# Substitutions in a minibinder against a Fusobacterium protein

The target is the dinitrogenase iron-molybdenum cofactor biosynthesis domain-containing protein from Fusobacterium.

Target sequence: MKIAIALEENKYESQVDKRFGRAAYFLIIDIETKKYKIVENEAKNEVSGAGLKVIRNLIAWKVDEIVAEEVGPKAVMLIKELEIPIYKLGNINKVEEVLKAYNQKKLKKFDFSNKCQGLKMV

Starting binder sequence: GREEMLASDRDIWDAIAEIIELLLQNGRDLVQAEKYKVSTVTDVMELLTRLHRLAKEFHAILGTEETRRTAEDLGRRVSAMLPKEEKKKLAGLQ

This is the structural model for those sequences.
Amino acid sequence: MKIAIALEENKYESQVDKRFGRAAYFLIIDIETKKYKIVENEAKNEVSGAGLKVIRNLIAWKVDEIVAEEVGPKAVMLIKELEIPIYKLGNINKVEEVLKAYNQKKLKKFDFSNKCQGLKMV
Amino acid sequence: GREEMLASDRDIWDAIAEIIELLLQNGRDLVQAEKYKVSTVTDVMELLTRLHRLAKEFHAILGTEETRRTAEDLGRRVSAMLPKEEKKKLAGLQ
Repeated sequence: MKIAIALEENKYESQVDKRFGRAAYFLIIDIETKKYKIVENEAKNEVSGAGLKVIRNLIAWKVDEIVAEEVGPKAVMLIKELEIPIYKLGNINKVEEVLKAYNQKKLKKFDFSNKCQGLKMV
Repeated sequence: GREEMLASDRDIWDAIAEIIELLLQNGRDLVQAEKYKVSTVTDVMELLTRLHRLAKEFHAILGTEETRRTAEDLGRRVSAMLPKEEKKKLAGLQ
């Protein structure tokens, strides 16, 4: 199972990036094998729709779940429709702490407003 | 205001269309392999049906001939991959 975590730098020891669409990099890690790759986020330079482009890229990379913080409302709606589990970083800023909290089921899910999808489709 | 809203709606429509394309490619690979679990193929097909429905709703907001043609093309390609019963679900959404 693969999860995506935004990073500020192209290294595993990087501070986690709280941005989603404008994040500098993404760590894509298999939580069972601990094998990972870090990819530059090409969507960060999009004029608009960066978060939506990130979602498309995560699907292409076969990511199963996301840990993020600053996600825009249309991106949240699309993630919900795709049924991709997404968890909040909270105060965590290092990958090892994210993985520990994930494995202990301590990460909180994103708070999706009731009918968020319907509100954004108008 | 309005122009910004229309551009933002175009962005999500484009993303939905690109995601449907990715899933159509993955769905063909799953079916051809015959080694995948039935539930995995069914899950992809359900997601394609929901995404096609969402694309049709955003097309209705955008109202352009380009988005109409794209939505119709995606619908045909999704329908071509679905079992007979799932095709009924897709047709009922249109």

All structures and binding effects described here are computed predictions, not measurements.

Step 1. What do E18A and E46R do to binding? They enhance predicted binding, and both are kept. On binder helix 1, Glu18 forms salt bridges with target Lys53 and Arg56, whereas Ala18 only grazes Arg56. On helix 2, Arg46 replaces an unengaged glutamate and pairs with target Glu83. The binder shifts, losing contacts from its Asp9, Ile12 and Ile19 to target Lys74, Leu52 and Leu78, respectively. The new charge pair may outweigh these losses, but neither substitution is tested alone.

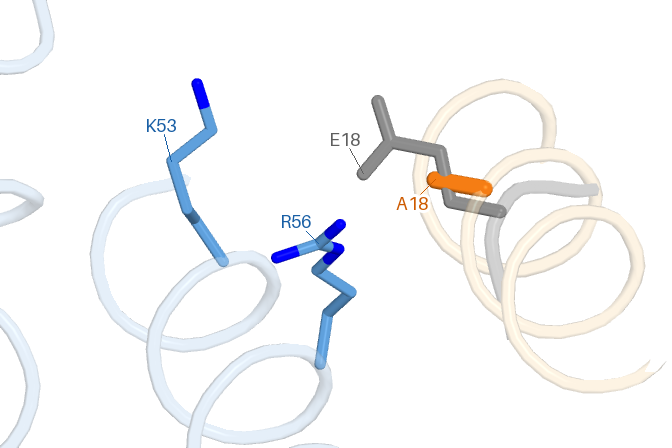
E18A beside target Lys53 and Arg56, with the old side chain gray, the new one orange and target residues blue. Each close-up shows one of several predicted models, with close polar atoms joined by dashes; the text follows the consensus of the predictions, so the two can differ.

Step 2. Are I19V and R53E a gain, a loss or a wash? A large predicted loss, so both are dropped. Binder Ile19 rests against target Arg56 and Ile59, while binder Arg53 has no steady partner. The variant cannot be placed reliably on the target. Valine may be too short to preserve the packing, and Glu53 may be repelled by the target glutamates facing helix 2.

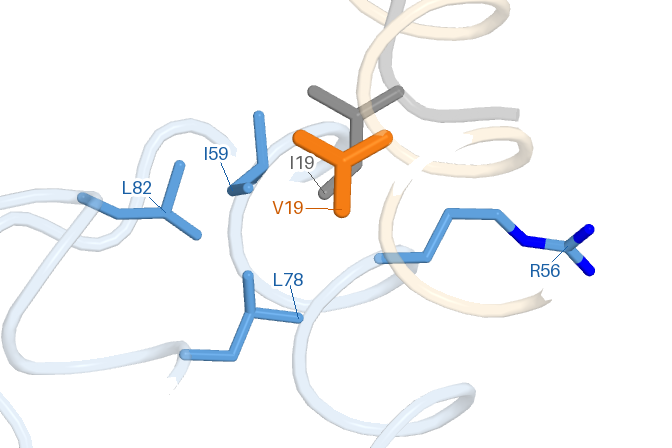
I19V with target Arg56, Ile59, Leu78 and Leu82.

Step 3. Does the D9V and D11R variant gain or lose affinity against the best design so far? It loses a great deal of predicted affinity and is set aside. Binder Asp9 only brushes target Met121, but binder Asp11 hydrogen-bonds to target Ser48, lies against Ser48 and Gly49, and pairs with Lys74. No dependable binding arrangement emerges for the variant, plausibly because arginine brings a positive charge close to that lysine.

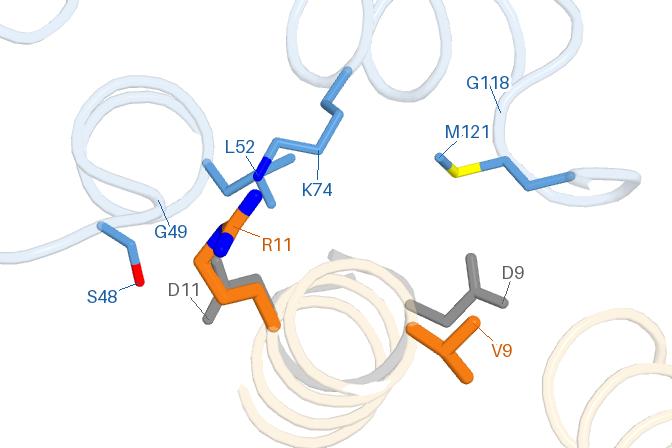
D11R and D9V laid onto the earlier design's pose, with target Ser48, Gly49, Lys74 and Met121.

Step 4. How do L47Q and L51M affect binding? They strengthen it in the model and are carried forward. Binder Gln47 keeps leucine's contact with target Leu82, and its amide adds a hydrogen bond to that residue's backbone. Binder Met51 reaches target Leu78, Glu81 and Leu82, where Leu51 has no stable contact, so a flexible nonpolar chain may suit this patch. The pose also shifts, bringing binder Ala18 and Leu22 against target Arg56, and binder Ile19 against target Leu82.

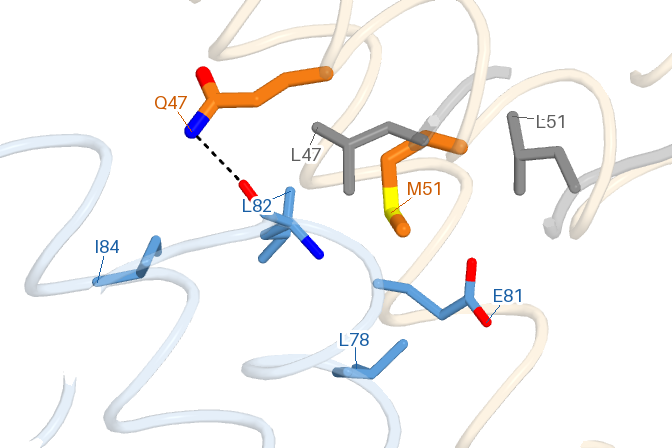
L47Q and L51M with target Leu78, Glu81, Leu82 and Ile84, the old binder laid onto the new pose.

Step 5. A quick check on D11Y and L54Y: gain, loss or wash? A large computed loss, and neither stays. Binder Tyr11 trades aspartate's hydrogen bond to target Ser48 for one to Lys74, and leans on Ser48, Gly49 and Leu52. Binder Tyr54 extends leucine's contact with target Glu81 to Met77, Leu78 and Leu119. Binder Ile12 moves from target Met77 to Leu52, binder Asp9 pairs with target Lys74, and binder Met51 leaves target Glu81. These contacts do not explain the loss, though the rings may be too bulky.

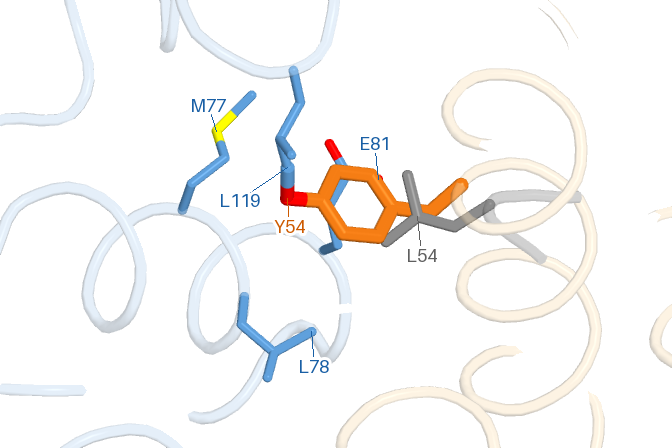
L54Y with target Met77, Leu78, Glu81 and Leu119.

Step 6. What do D11E and K56P do to binding? They severely impair predicted binding and are discarded. Binder Asp11 hydrogen-bonds to target Ser48, binder Lys56 has no regular partner, and the variant finds no reliable position. Glutamate preserves the charge, so proline is the likelier cause: lacking a backbone amide hydrogen, it could disrupt helix 2.

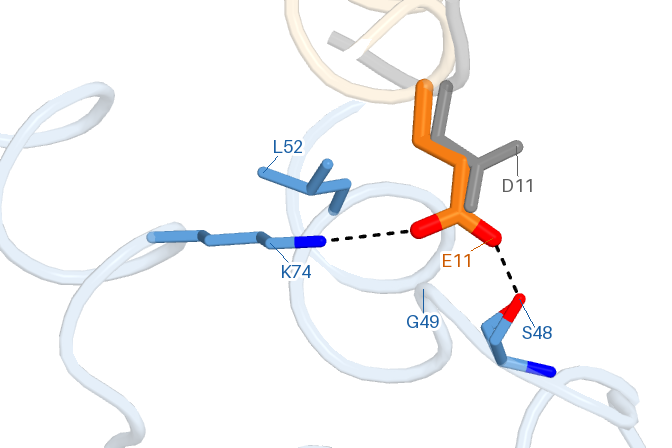
D11E with target Ser48, Gly49, Leu52 and Lys74.

Step 7. Does D43R raise or lower affinity relative to the best design so far? It raises predicted affinity and is kept. Asp43, on binder helix 2, makes no lasting target contact, whereas Arg43 forms a salt bridge with Asp64 in a target loop. The substitution is tested alone, and its longer reach and reversed charge probably account for the gain.

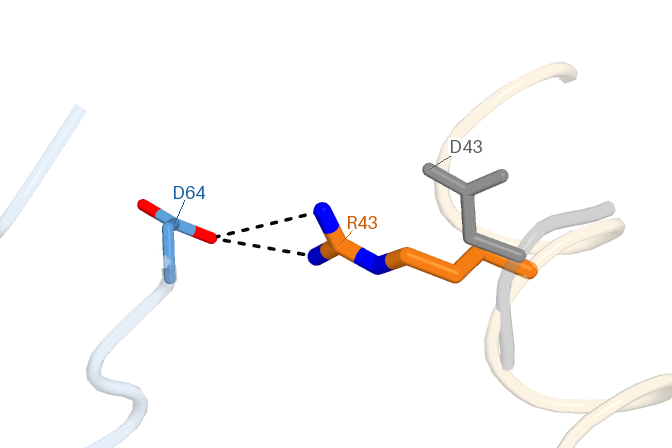
D43R with target Asp64.

Step 8. Do S8E and L22A amount to a gain, a loss or a wash? A predicted wash, so neither is adopted. At binder position 8, a hydrogen bond to target Lys74 becomes a salt bridge. Binder Ala22 still meets target Ile59 and Ala60 but loses leucine's reach to Arg56, while binder Asp29 settles against target Lys62. Better charge pairing may offset the smaller nonpolar surface.

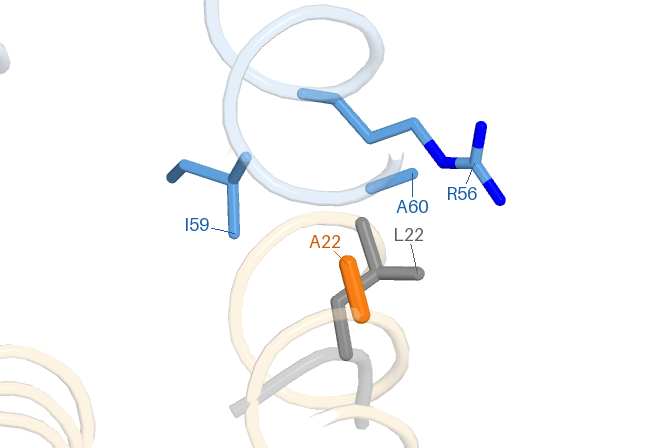
L22A with target Arg56, Ile59 and Ala60.

Step 9. Does the D29E and L54A variant gain or lose affinity? It loses modelled affinity and is dropped. Either acid at binder position 29 pairs with target Lys62. Binder Ala54, however, gives up leucine's packing against target Glu81, and binder Leu22 parts from target Ile59. The shortened side chain at 54 seems the likelier cause.

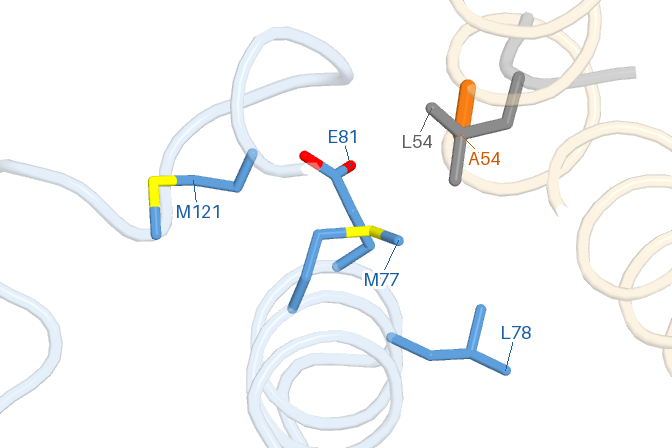
L54A with target Met77, Leu78, Glu81 and Met121.

Step 10. What effect do A18S and M51E have on binding? They are predicted to weaken it sharply, and neither is retained. Binder Ala18 sits against target Arg56, and binder Met51 against target Leu78, Glu81 and Leu82. The variant's placement is too uncertain to assign contacts. Glu51 would put a negative charge beside two leucines and another acid, which probably costs more than serine's small hydroxyl.

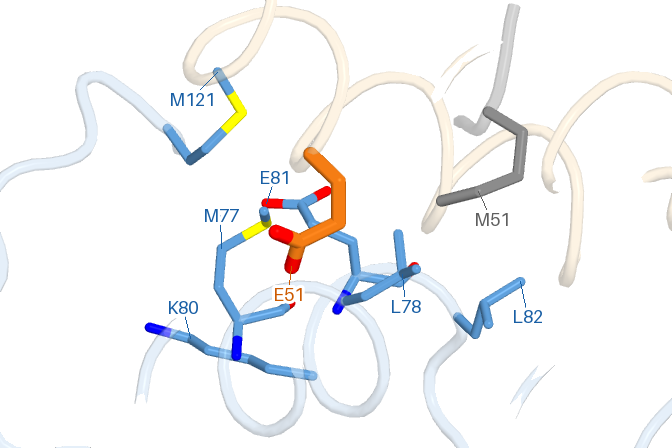
M51E laid onto the earlier design's pose, with target residues including Leu78, Glu81 and Leu82.

Step 11. Is affinity gained or lost with A15T and N26E? Neither; predicted affinity is roughly conserved, and the best design so far stands. Binder Thr15 meets target Leu52 as alanine does. Binder Asn26 hydrogen-bonds to the backbone of target Ile59 and rests on Lys62, but Glu26, whose carboxylate cannot donate that bond, only skims Lys62. Salt bridges from binder Asp29 and Arg43 to target Lys62 and Asp64 also disappear. The contacts do not explain why this costs so little.

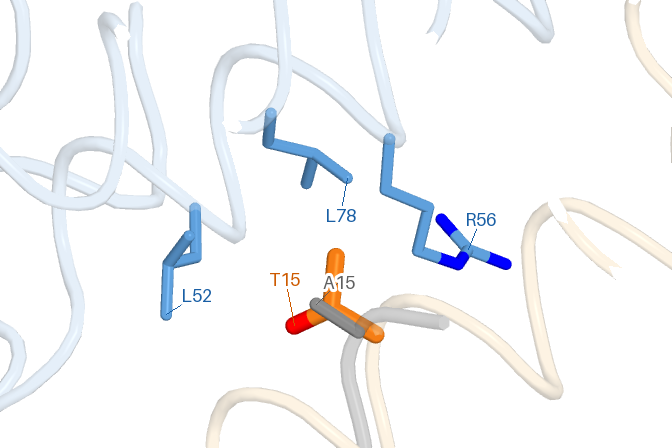
A15T with target Leu52, Arg56 and Leu78.

Step 12. Is D11E alone a gain, a loss or a wash? A wash in the model, so it is not taken up here. Binder Glu11 keeps the hydrogen bond to target Ser48, adds packing against Ser48, Gly49 and Leu52, and forms a salt bridge with Lys74. Binder Leu22 loses touch with target Ile59. That glutamate is tolerated points to proline as the trouble in step 6.

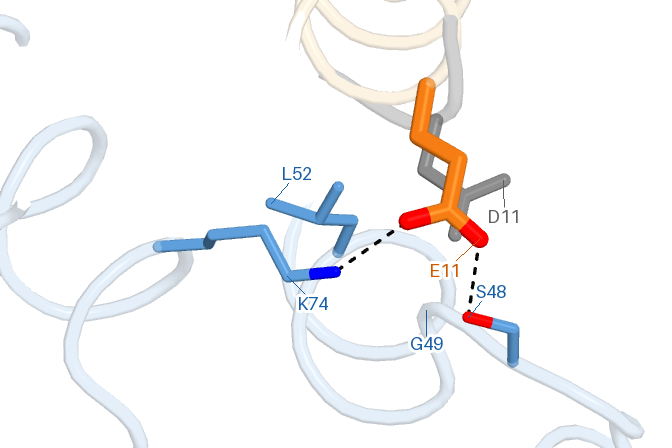
D11E beside target Ser48, Gly49, Leu52 and Lys74.

Step 13. What do D9A and D11E together do to binding? They enhance predicted binding, and both are kept. Binder Glu11 again holds target Ser48 and pairs with Lys74, and binder Ile16 now meets target Leu78. Neither aspartate nor alanine at binder position 9 steadily touches the target. Comparison with step 12 suggests that D9A helps, at least alongside Glu11, perhaps because alanine stabilizes helix 1.

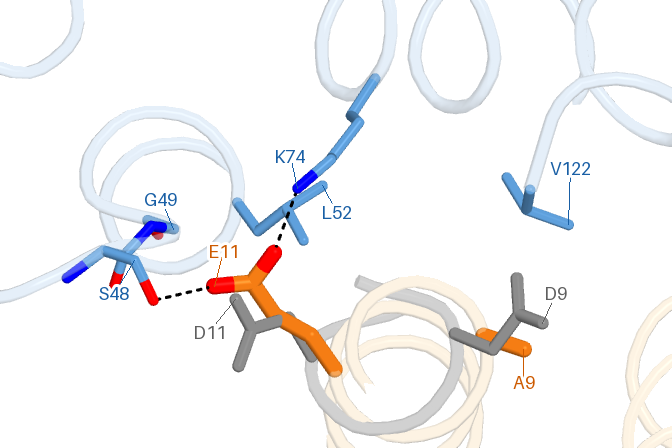
D11E and D9A with target Ser48, Gly49, Leu52, Lys74 and Val122.

Step 14. A quick check on W13F and E85L: gain, loss or wash? A computed gain, and both are carried forward. Binder positions 13, on helix 1, and 85, on helix 3, have no persistent target contact before or after, and binder Arg46 loses its packing against target Glu83. The contacts leave this gain unexplained; an effect on the binder's own fold is possible.

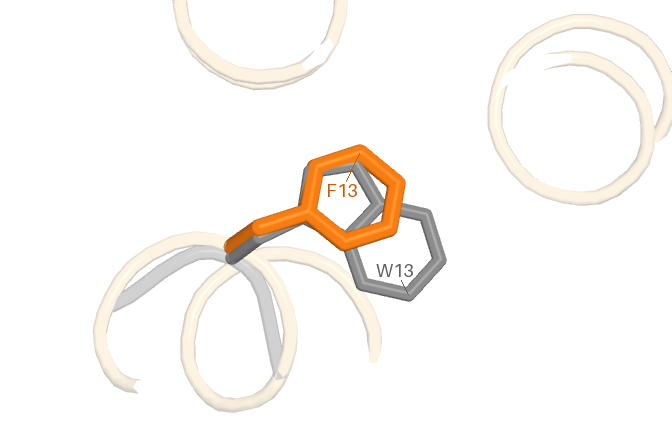
W13F, with no target residue close enough to be drawn.

Step 15. Does the I12L and L54P variant gain or lose affinity against the best design so far? It loses predicted affinity and is set aside. Binder Leu12 keeps isoleucine's contacts with target Lys74 and Met77 and adds Leu52, while binder Pro54 still touches target Glu81. Binder Arg46 and Phe58 gain packing against target Glu83 and Met77, respectively. Proline may strain helix 2 enough to outweigh these additions.

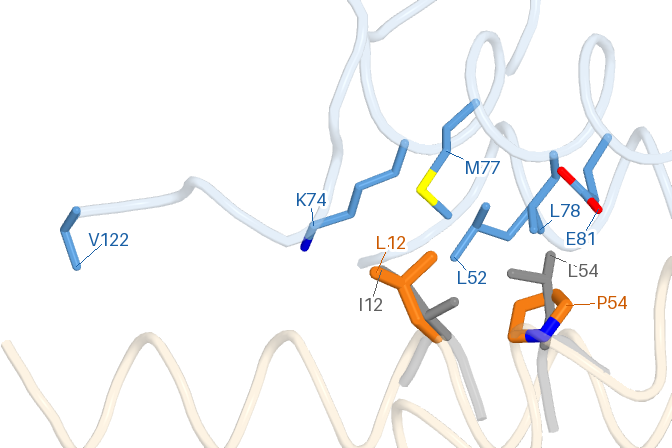
I12L and L54P with target residues including Leu52, Lys74, Met77 and Glu81.

Step 16. How do L23A and R43A affect binding? They impair modelled binding and are dropped. The alanines remove binder Leu23's contact with target Ile59 and binder Arg43's salt bridge with target Asp64. Binder Ile19 also leaves target Ile59, and binder Gln47 loses its hydrogen bond to target Leu82, although binder Arg46 and Met51 gain packing against target Glu83 and Leu78. Step 7 suggests that losing the arginine explains at least part of the decline.

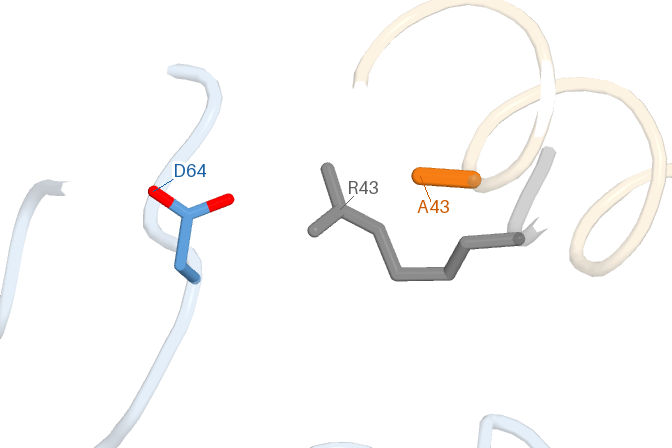
R43A with target Asp64.

The best design overall comes from step 14 and is predicted to bind far better than the start. It carries D9A, D11E, W13F, E18A, D43R, E46R, L47Q, L51M and E85L.

Final binder sequence: GREEMLASAREIFDAIAAIIELLLQNGRDLVQAEKYKVSTVTRVMRQLTRMHRLAKEFHAILGTEETRRTAEDLGRRVSAMLPKLEKKKLAGLQ

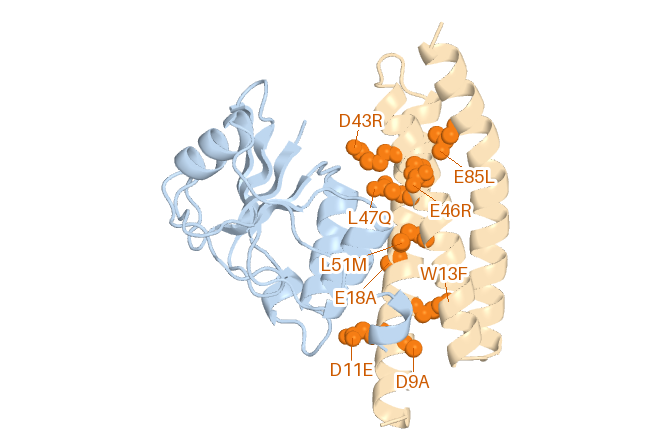
The final complex, with the target pale blue, the binder pale orange and side chains that differ from the start as orange spheres.

Against this target, the predictions favor a nonpolar center bordered by complementary charges. On binder helix 1, Ile12, Ala15, Ile16, Ala18, Ile19, Leu22 and Leu23 cover the target helices around Leu52, Arg56, Ile59, Met77, Leu78 and Leu82. At the edges, binder position 11 suits an acid for target Ser48 and Lys74, while binder Asn26 and Asp29 meet the target's Ile59 backbone and Lys62.

On binder helix 2, they favor arginines at 43, 46, 50 and 53 facing target Asp64, Glu83 and Glu81, with the clearest evidence at 43. They also favor a hydrogen-bond donor at 47 for the backbone of target Leu82, and medium-sized nonpolar side chains at 51 and 54. The changes to avoid, all inferred from paired substitutions, are proline within helix 2, acids at 51 or 53, arginine or tyrosine at 11, tyrosine at 54, and shorter side chains at 19, 23 or 54.